Designing a minibinder against catechol 2,3-dioxygenase

The surface covered by the binder lies on catechol 2,3-dioxygenase from Bradyrhizobium, and takes in parts of helices, the loops beside them and nearby strands. The binder is a helical protein of 68 residues. Every structure and effect on binding described here is a prediction, plausible perhaps, but never measured.

Target sequence: MLDDAPLTIGIDRVGLAVRDVALSRDFFCECLGWRTVEENQGYPAAFVSDGGGIVTLWQVEGLANCVPFNHRNNVGLRHLALKVANLGALEALHTRAAAWPGTVIELAPRRSSKGTKMRFMVREPGGTRIEFTCMAPAQ

Starting binder: DEADKELRALFKKERKYIKKNGGDINKVTKEELLEVYSTALKRGKKYKDEIFFESAAKIASILIKRFG

Each candidate carries substitutions in the binder and is compared with the parent, the best design up to that point. The first parent is the starting binder, which has no reliable predicted position on the target.

1. What do p.Asp4Glu and p.Ile25Trp do together? They are predicted to improve binding. The binder now takes up a defined pose. Glu4, in its first helix, forms a salt bridge with target Arg19 and rests on Leu63, although it lies near the like charge of Asp20. Trp25, in a binder loop, lies against target Ala99 and hydrogen-bonds to its backbone. Either substitution could be responsible, and both pass into the new parent.

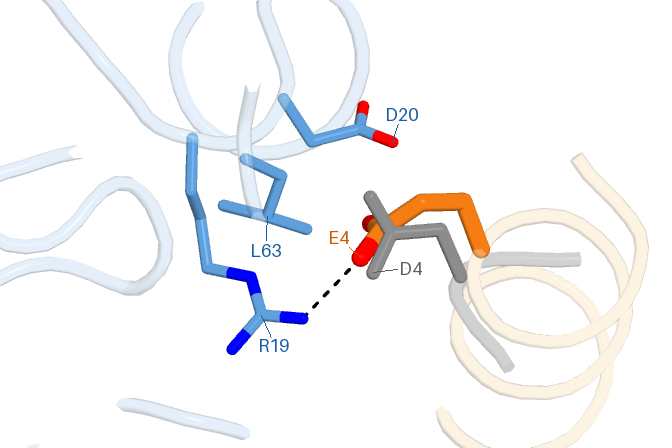
Substitution p.Asp4Glu beside target Arg19, Asp20 and Leu63, with the old side chain gray, the new one orange and target residues blue. Dashes in these pictures mark polar contacts in a single prediction; only those that persist from model to model count as bonds in the text.

2. How does the first helix take p.Glu14Leu with p.Arg15Asn? This candidate is expected to be a much weaker binder, with no dependable pose. In the parent, both residues touch target Pro101, and Arg15 also lies on Trp100 and pairs with Asp26. Short, neutral asparagine cannot make that salt bridge, though Leu14 may share the blame.

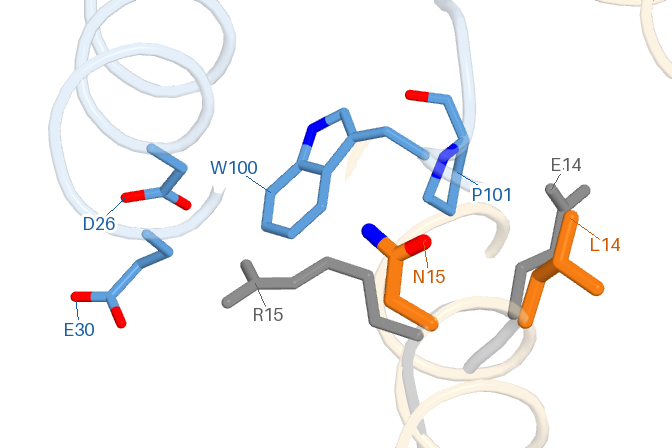
Substitutions p.Arg15Asn and p.Glu14Leu laid onto the parent's pose, with target Asp26, Trp100 and Pro101.

3. What follows from p.Asp49Gln and p.Glu54Tyr? The modelled interface deteriorates, and the pose becomes uncertain. The parent's Asp49, in a loop, pairs with target Arg19, while Glu54, in the third helix, pairs with target Arg123. Both replacements are neutral, so lost charge pairing is a likely cause.

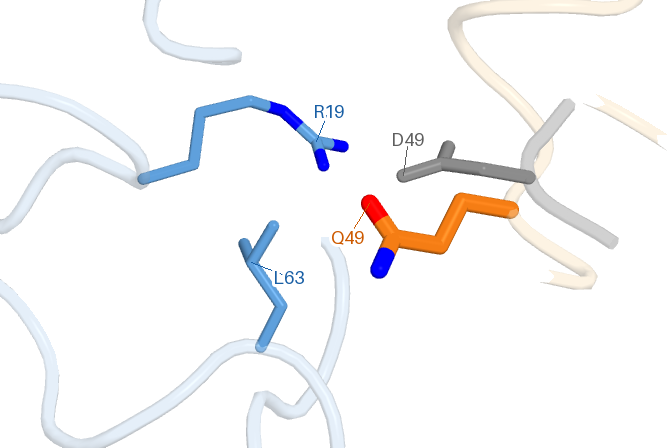
Substitution p.Asp49Gln with target Arg19 and Leu63.

4. How do p.Phe11His and p.Ile18Leu fare? They are predicted to impair binding severely, leaving the binder without a settled position. The parent's Phe11 sits against target Leu23, Pro101 and Gly102, and Ile18 also meets Pro101. Polar histidine may suit this nonpolar patch poorly, but leucine's different branching could matter too.

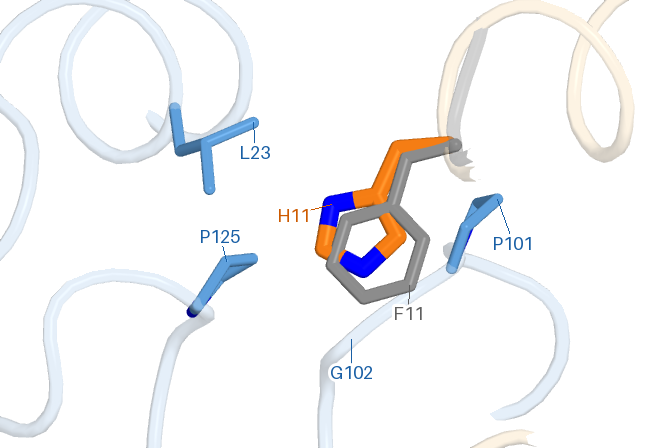
Substitution p.Phe11His laid onto the parent's pose, near target Leu23, Pro101 and Gly102.

5. What is the effect of reversing a charge with p.Glu4Lys? The candidate is predicted to bind more weakly. Glu4's salt bridge to target Arg19 and its packing on Leu63 are gone, and Lys4 only grazes Arg19, Asp20 and Gln59. The nearby arginine probably makes this a poor place for a positive charge.

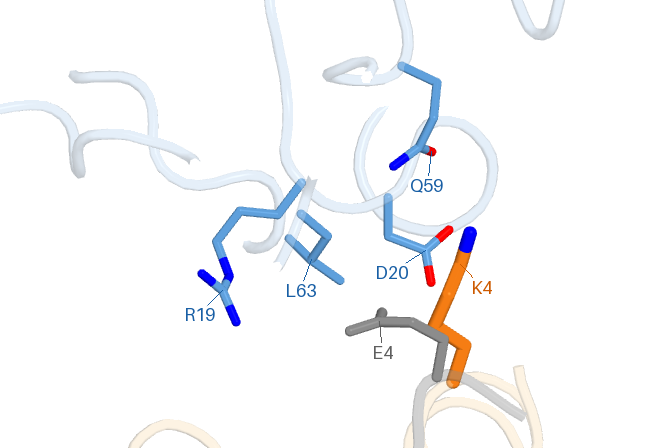
Substitution p.Glu4Lys among target Arg19, Asp20, Gln59 and Leu63.

6. What happens with the aromatic substitutions p.Arg8Tyr, p.Phe11Tyr and p.Glu14Phe? They are predicted to diminish binding sharply, and no clear pose emerges. The parent's Arg8 pairs with target Asp20 and leans on Leu23, and tyrosine cannot supply its charge. A hydroxyl at binder position 11 and a ring at 14 might also disturb packing around target Pro101, but these effects cannot be separated.

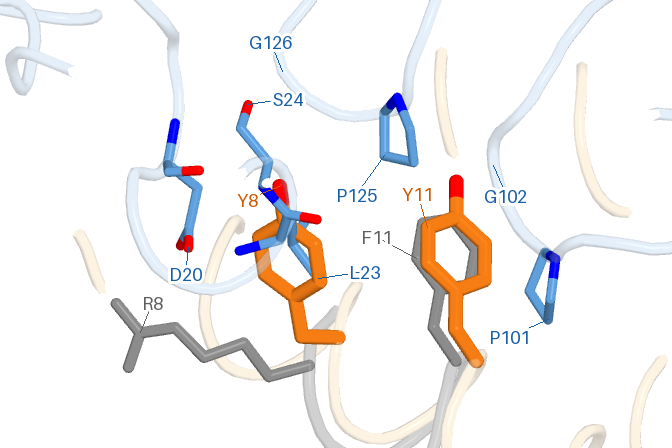
Substitutions p.Arg8Tyr and p.Phe11Tyr laid onto the parent's pose, with target Asp20, Leu23, Pro101 and Gly102.

7. How does the third helix respond to p.Lys58Glu? The modelled interface deteriorates badly and loses its defined pose. The parent's Lys58 hydrogen-bonds to the backbone of target Ala98 and Trp100. Backbone carbonyl oxygens welcome a positive hydrogen-bond donor, whereas glutamate has no hydrogen to offer and probably repels them.

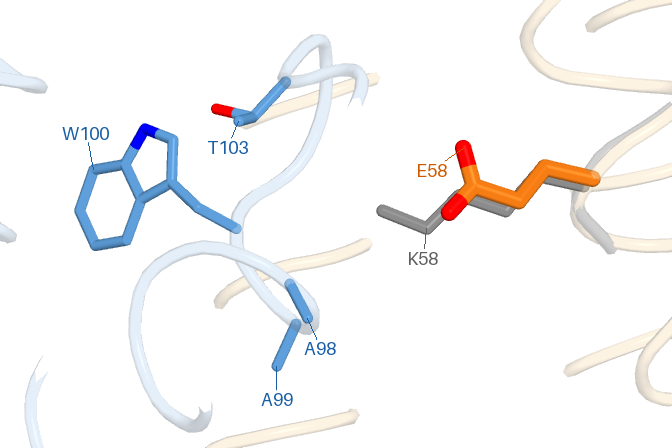
Substitution p.Lys58Glu laid onto the parent's pose, near target Ala98, Ala99, Trp100 and Thr103.

8. What comes of combining p.Glu4Lys with p.Arg15Ala? A far weaker binder is expected, with no trustworthy pose. Lys4 again gives up the pairing with target Arg19, while alanine removes the long side chain that reaches target Asp26, Trp100 and Pro101. Since Lys4 alone costs less in candidate 5, Arg15 appears to contribute in its own right.

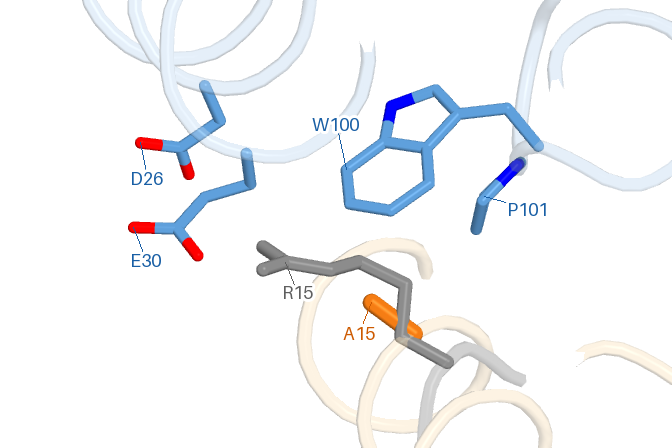
Substitution p.Arg15Ala with target Asp26, Trp100 and Pro101.

9. What does p.Ile51Arg do on its own? It is predicted to impair binding greatly, and the binder's placement becomes unreliable. In the parent, Ile51 of the third helix packs against target Arg19. A second arginine would put like charges together and might compete for the binder's Asp49.

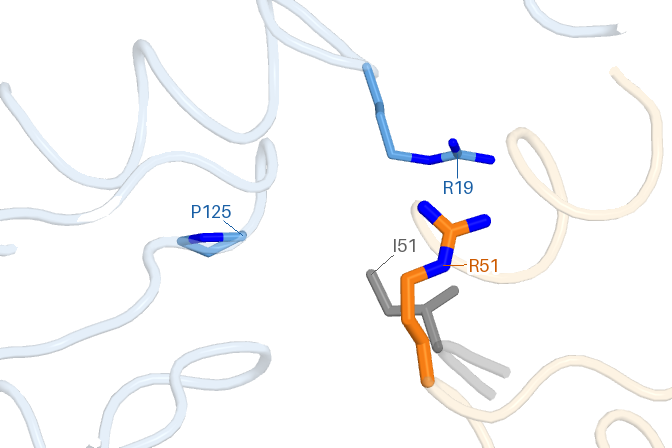
Substitution p.Ile51Arg with target Arg19 and Pro125.

10. How does p.Glu14His compare with the parent? It is predicted to bind much more weakly, without a well-defined pose. The parent's Glu14 simply rests on target Pro101. A rigid ring may fit there less well than a flexible chain, although this contact hardly explains so large a loss.

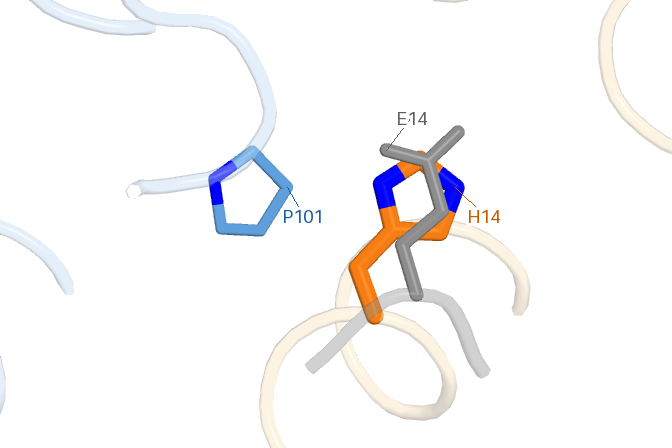
Substitution p.Glu14His beside target Pro101.

11. Where do p.Arg8Tyr, p.Glu31Asp and p.Ile51Ala lead? Together they are predicted to diminish binding heavily, and the pose is unresolved. Tyr8 forfeits the salt bridge to target Asp20, and Ala51 offers little to pack against target Arg19. Glu31, in the binder's second helix, has no lasting contact with the target, so the other substitutions are likelier causes.

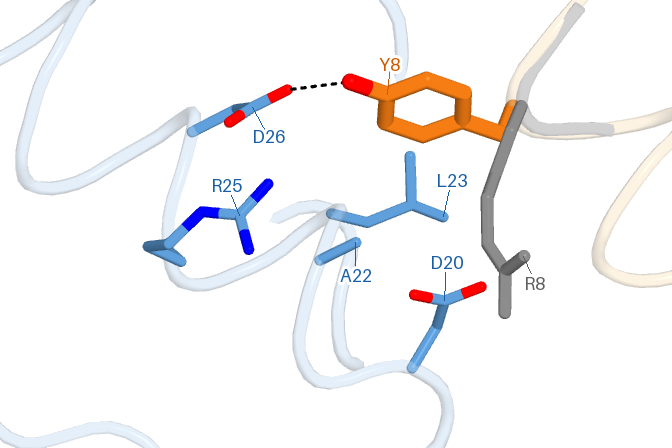
Substitution p.Arg8Tyr near target Asp20, Ala22, Leu23 and Asp26.

12. What does a neutral amide bring in p.Glu4Asn? It is predicted to boost binding greatly. Glu4's salt bridge and Leu63 contact give way to hydrogen bonds from Asn4 to both the side chain and backbone of target Arg19, along with packing on Asp20. With opposite charges side by side on the target, a short neutral amide can apparently bond to one without repelling the other. This candidate becomes the parent.

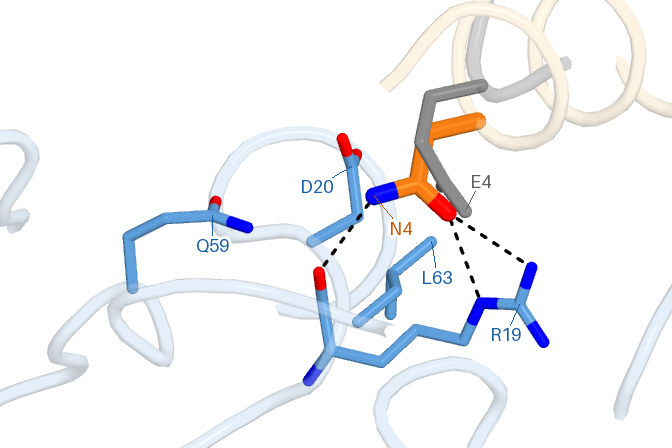
Substitution p.Glu4Asn among target Arg19, Asp20, Gln59 and Leu63.

13. What do p.Glu14Met, p.Thr29Ser and p.Glu50Gln change? The modelled interface improves. Met14 lies on target Pro101 as glutamate did, and its flexible, nonpolar chain plausibly suits proline better. Binder positions 29 and 50 make no sustained target contact before or after, yet no substitution can be credited alone. Elsewhere, Asn4 reaches target Leu63, Ile18 leaves Pro101, and Lys58 trades the backbone of target Trp100 for that of Thr103. All three substitutions are carried forward.

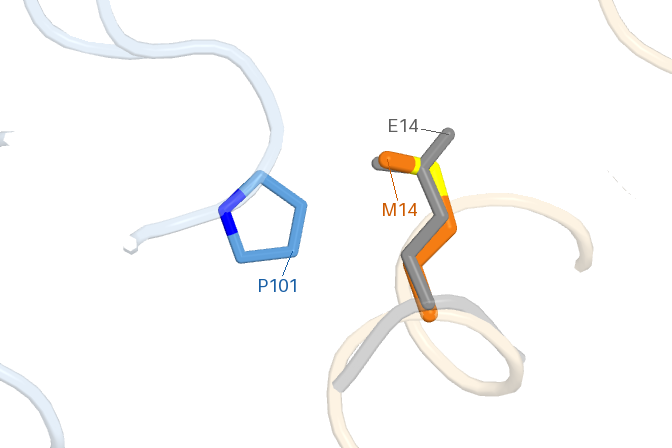
Substitution p.Glu14Met beside target Pro101.

14. How does the new parent take p.Leu7Phe, p.Glu54Gln and p.Lys58Arg? The candidate is expected to be a much weaker binder. Leu7, in the first helix, touches target Arg19 and Leu23, but Phe7 keeps only Leu23. Gln54 loses the salt bridge to target Arg123. Arg58 extends its hydrogen bonding from the target's Thr103 backbone to that residue's side chain and the backbone of Ala98 and Trp100, and binder Arg15 gains a salt bridge to target Glu30. These gains evidently do not compensate.

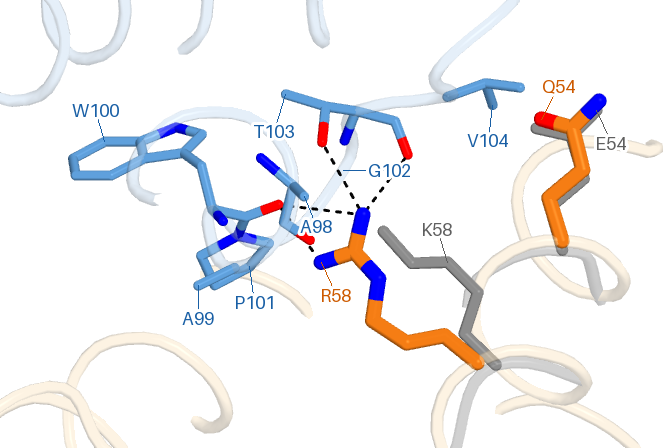
Substitutions p.Lys58Arg and p.Glu54Gln near target Ala98, Trp100, Thr103 and Val104.

15. What does p.Leu7Phe do alone? It is predicted to impair binding substantially. Phe7 again holds target Leu23 but loses Arg19, and binder Asn4 slips off target Asp20, even as Ile18 regains target Pro101 and Lys58 the Trp100 backbone. The larger ring seems to unsettle the fit around Arg19 and Asp20. It could account for candidate 14's result, which leaves Gln54 and Arg58 unjudged.

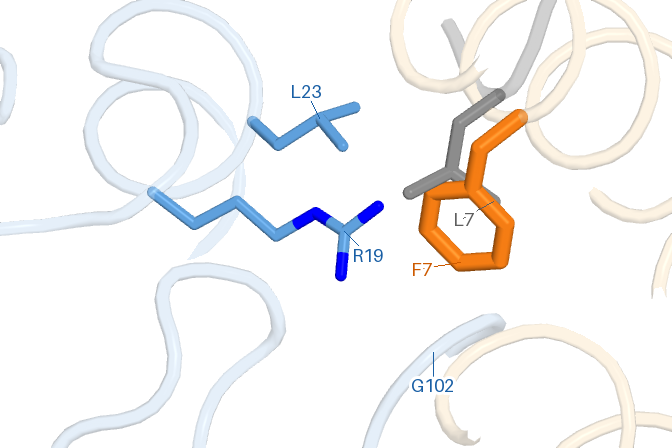
Substitution p.Leu7Phe with target Arg19, Leu23 and Gly102.

16. What results from p.Asp1Pro, p.Phe11Met and p.Met14Arg? The modelled interface deteriorates markedly, with no convincing pose. The parent's Asp1 touches target Leu63, while Phe11 and Met14 share target Pro101. Removing the flat ring and adding a charge may both spoil that nonpolar packing, though a role for Pro1 is not excluded.

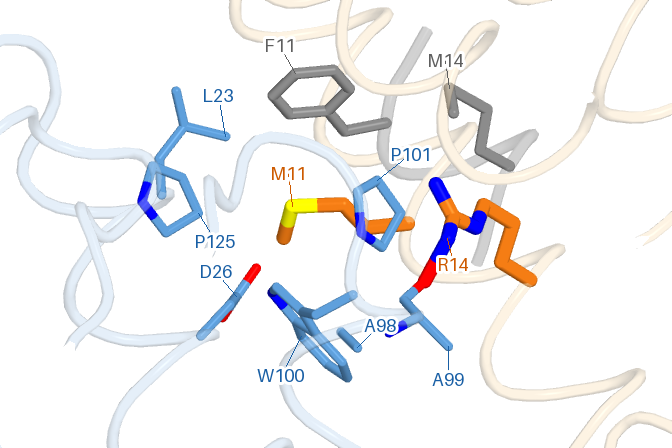
Substitutions p.Phe11Met and p.Met14Arg near target Leu23, Trp100 and Pro101.

17. How do p.Asn4Phe, p.Phe11Leu and p.Arg15Lys fare together? The candidate is predicted to bind far more weakly. Phe4 lies on target Arg19 and Leu63 but cannot make asparagine's hydrogen bonds, and binder Leu7 loses target Arg19 and Leu23. Leu11 retains phenylalanine's partners. Lys15 keeps target Asp26 and Trp100 and adds a salt bridge to Glu30, but leaves Pro101. Binder Glu54 gains target Val104, and Lys58 the Trp100 backbone. The disruption around position 4 is a plausible cause, though it is not isolated.

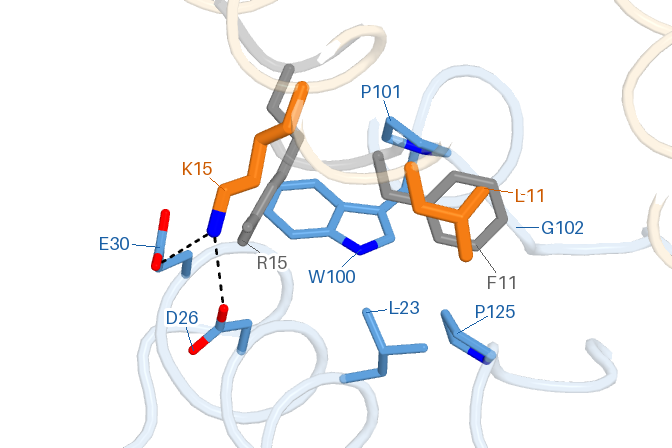
Substitutions p.Arg15Lys and p.Phe11Leu with target Leu23, Asp26, Glu30, Trp100 and Pro101.

18. What happens with p.Phe11Trp, p.Arg15Trp and p.Ile51Lys? They are predicted to diminish binding steeply. Trp11 adds target Pro125 to phenylalanine's contacts, and Trp15 covers target Ala99, Trp100 and Pro101 but gives up the Asp26 salt bridge. Lys51 replaces packing on target Arg19 with a like charge. The binder shifts, so Asn4 loses its hydrogen bonds to target Arg19 and its contact with Leu63, while Arg8 meets target Ala22, pairs with Asp26 and nears the positive Arg25. The added bulk and charge probably displace the binder together.

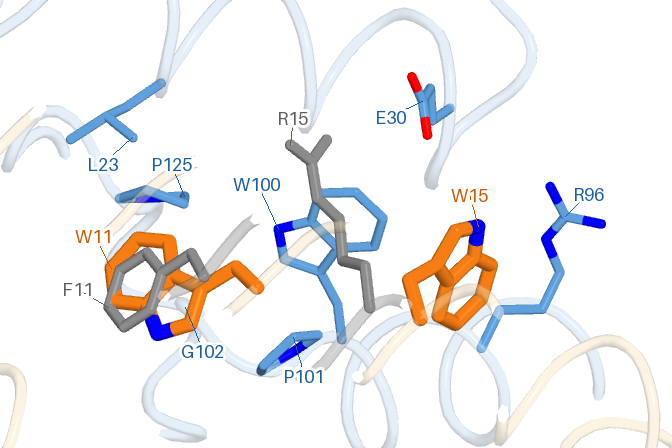
Substitutions p.Arg15Trp and p.Phe11Trp near target Leu23, Trp100, Pro101 and Pro125.

The best design overall is candidate 13, which differs from the start by p.Asp4Asn, p.Glu14Met, p.Ile25Trp, p.Thr29Ser and p.Glu50Gln. It is expected to be a much stronger binder than the start, and its interface is modelled with confidence.

Final binder: DEANKELRALFKKMRKYIKKNGGDWNKVSKEELLEVYSTALKRGKKYKDQIFFESAAKIASILIKRFG

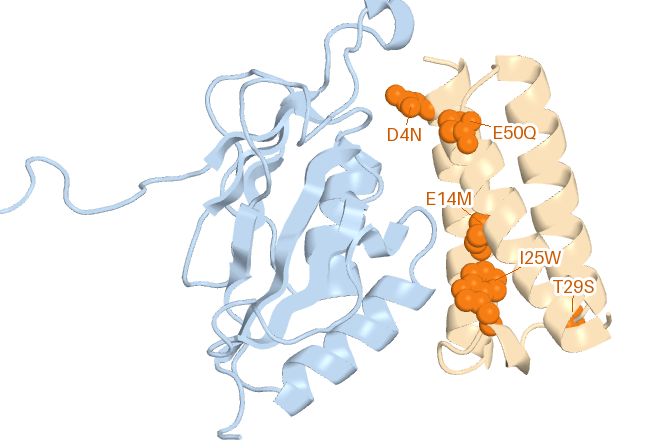
The whole final complex, with the target pale blue, the binder pale orange and side chains that differ from the start as orange spheres.

What does this target want from a binder? Around target Arg19 and Asp20, the predictions favor a small, neutral hydrogen-bonding residue at binder position 4, with asparagine ahead of glutamate and glutamate ahead of lysine. They favor leucine at 7 and isoleucine at 51 for packing against Arg19. Across the target, they also favor a positive donor such as Lys58 facing the backbone near Thr103.

Other preferences rest on combined substitutions and are less certain. The binder's Phe11 and Met14 provide nonpolar cover for the patch formed by target Leu23, Pro101 and Gly102, and Trp25 engages target Ala99. Salt bridges join binder Arg8 to target Asp20, Arg15 to Asp26, Asp49 to Arg19 and Glu54 to Arg123.

The predictions argue against positive charge at binder positions 4 and 51, negative charge at 58, phenylalanine at 7 and histidine at 14. They also give no support to adding contacts at the expense of the fit around target Arg19.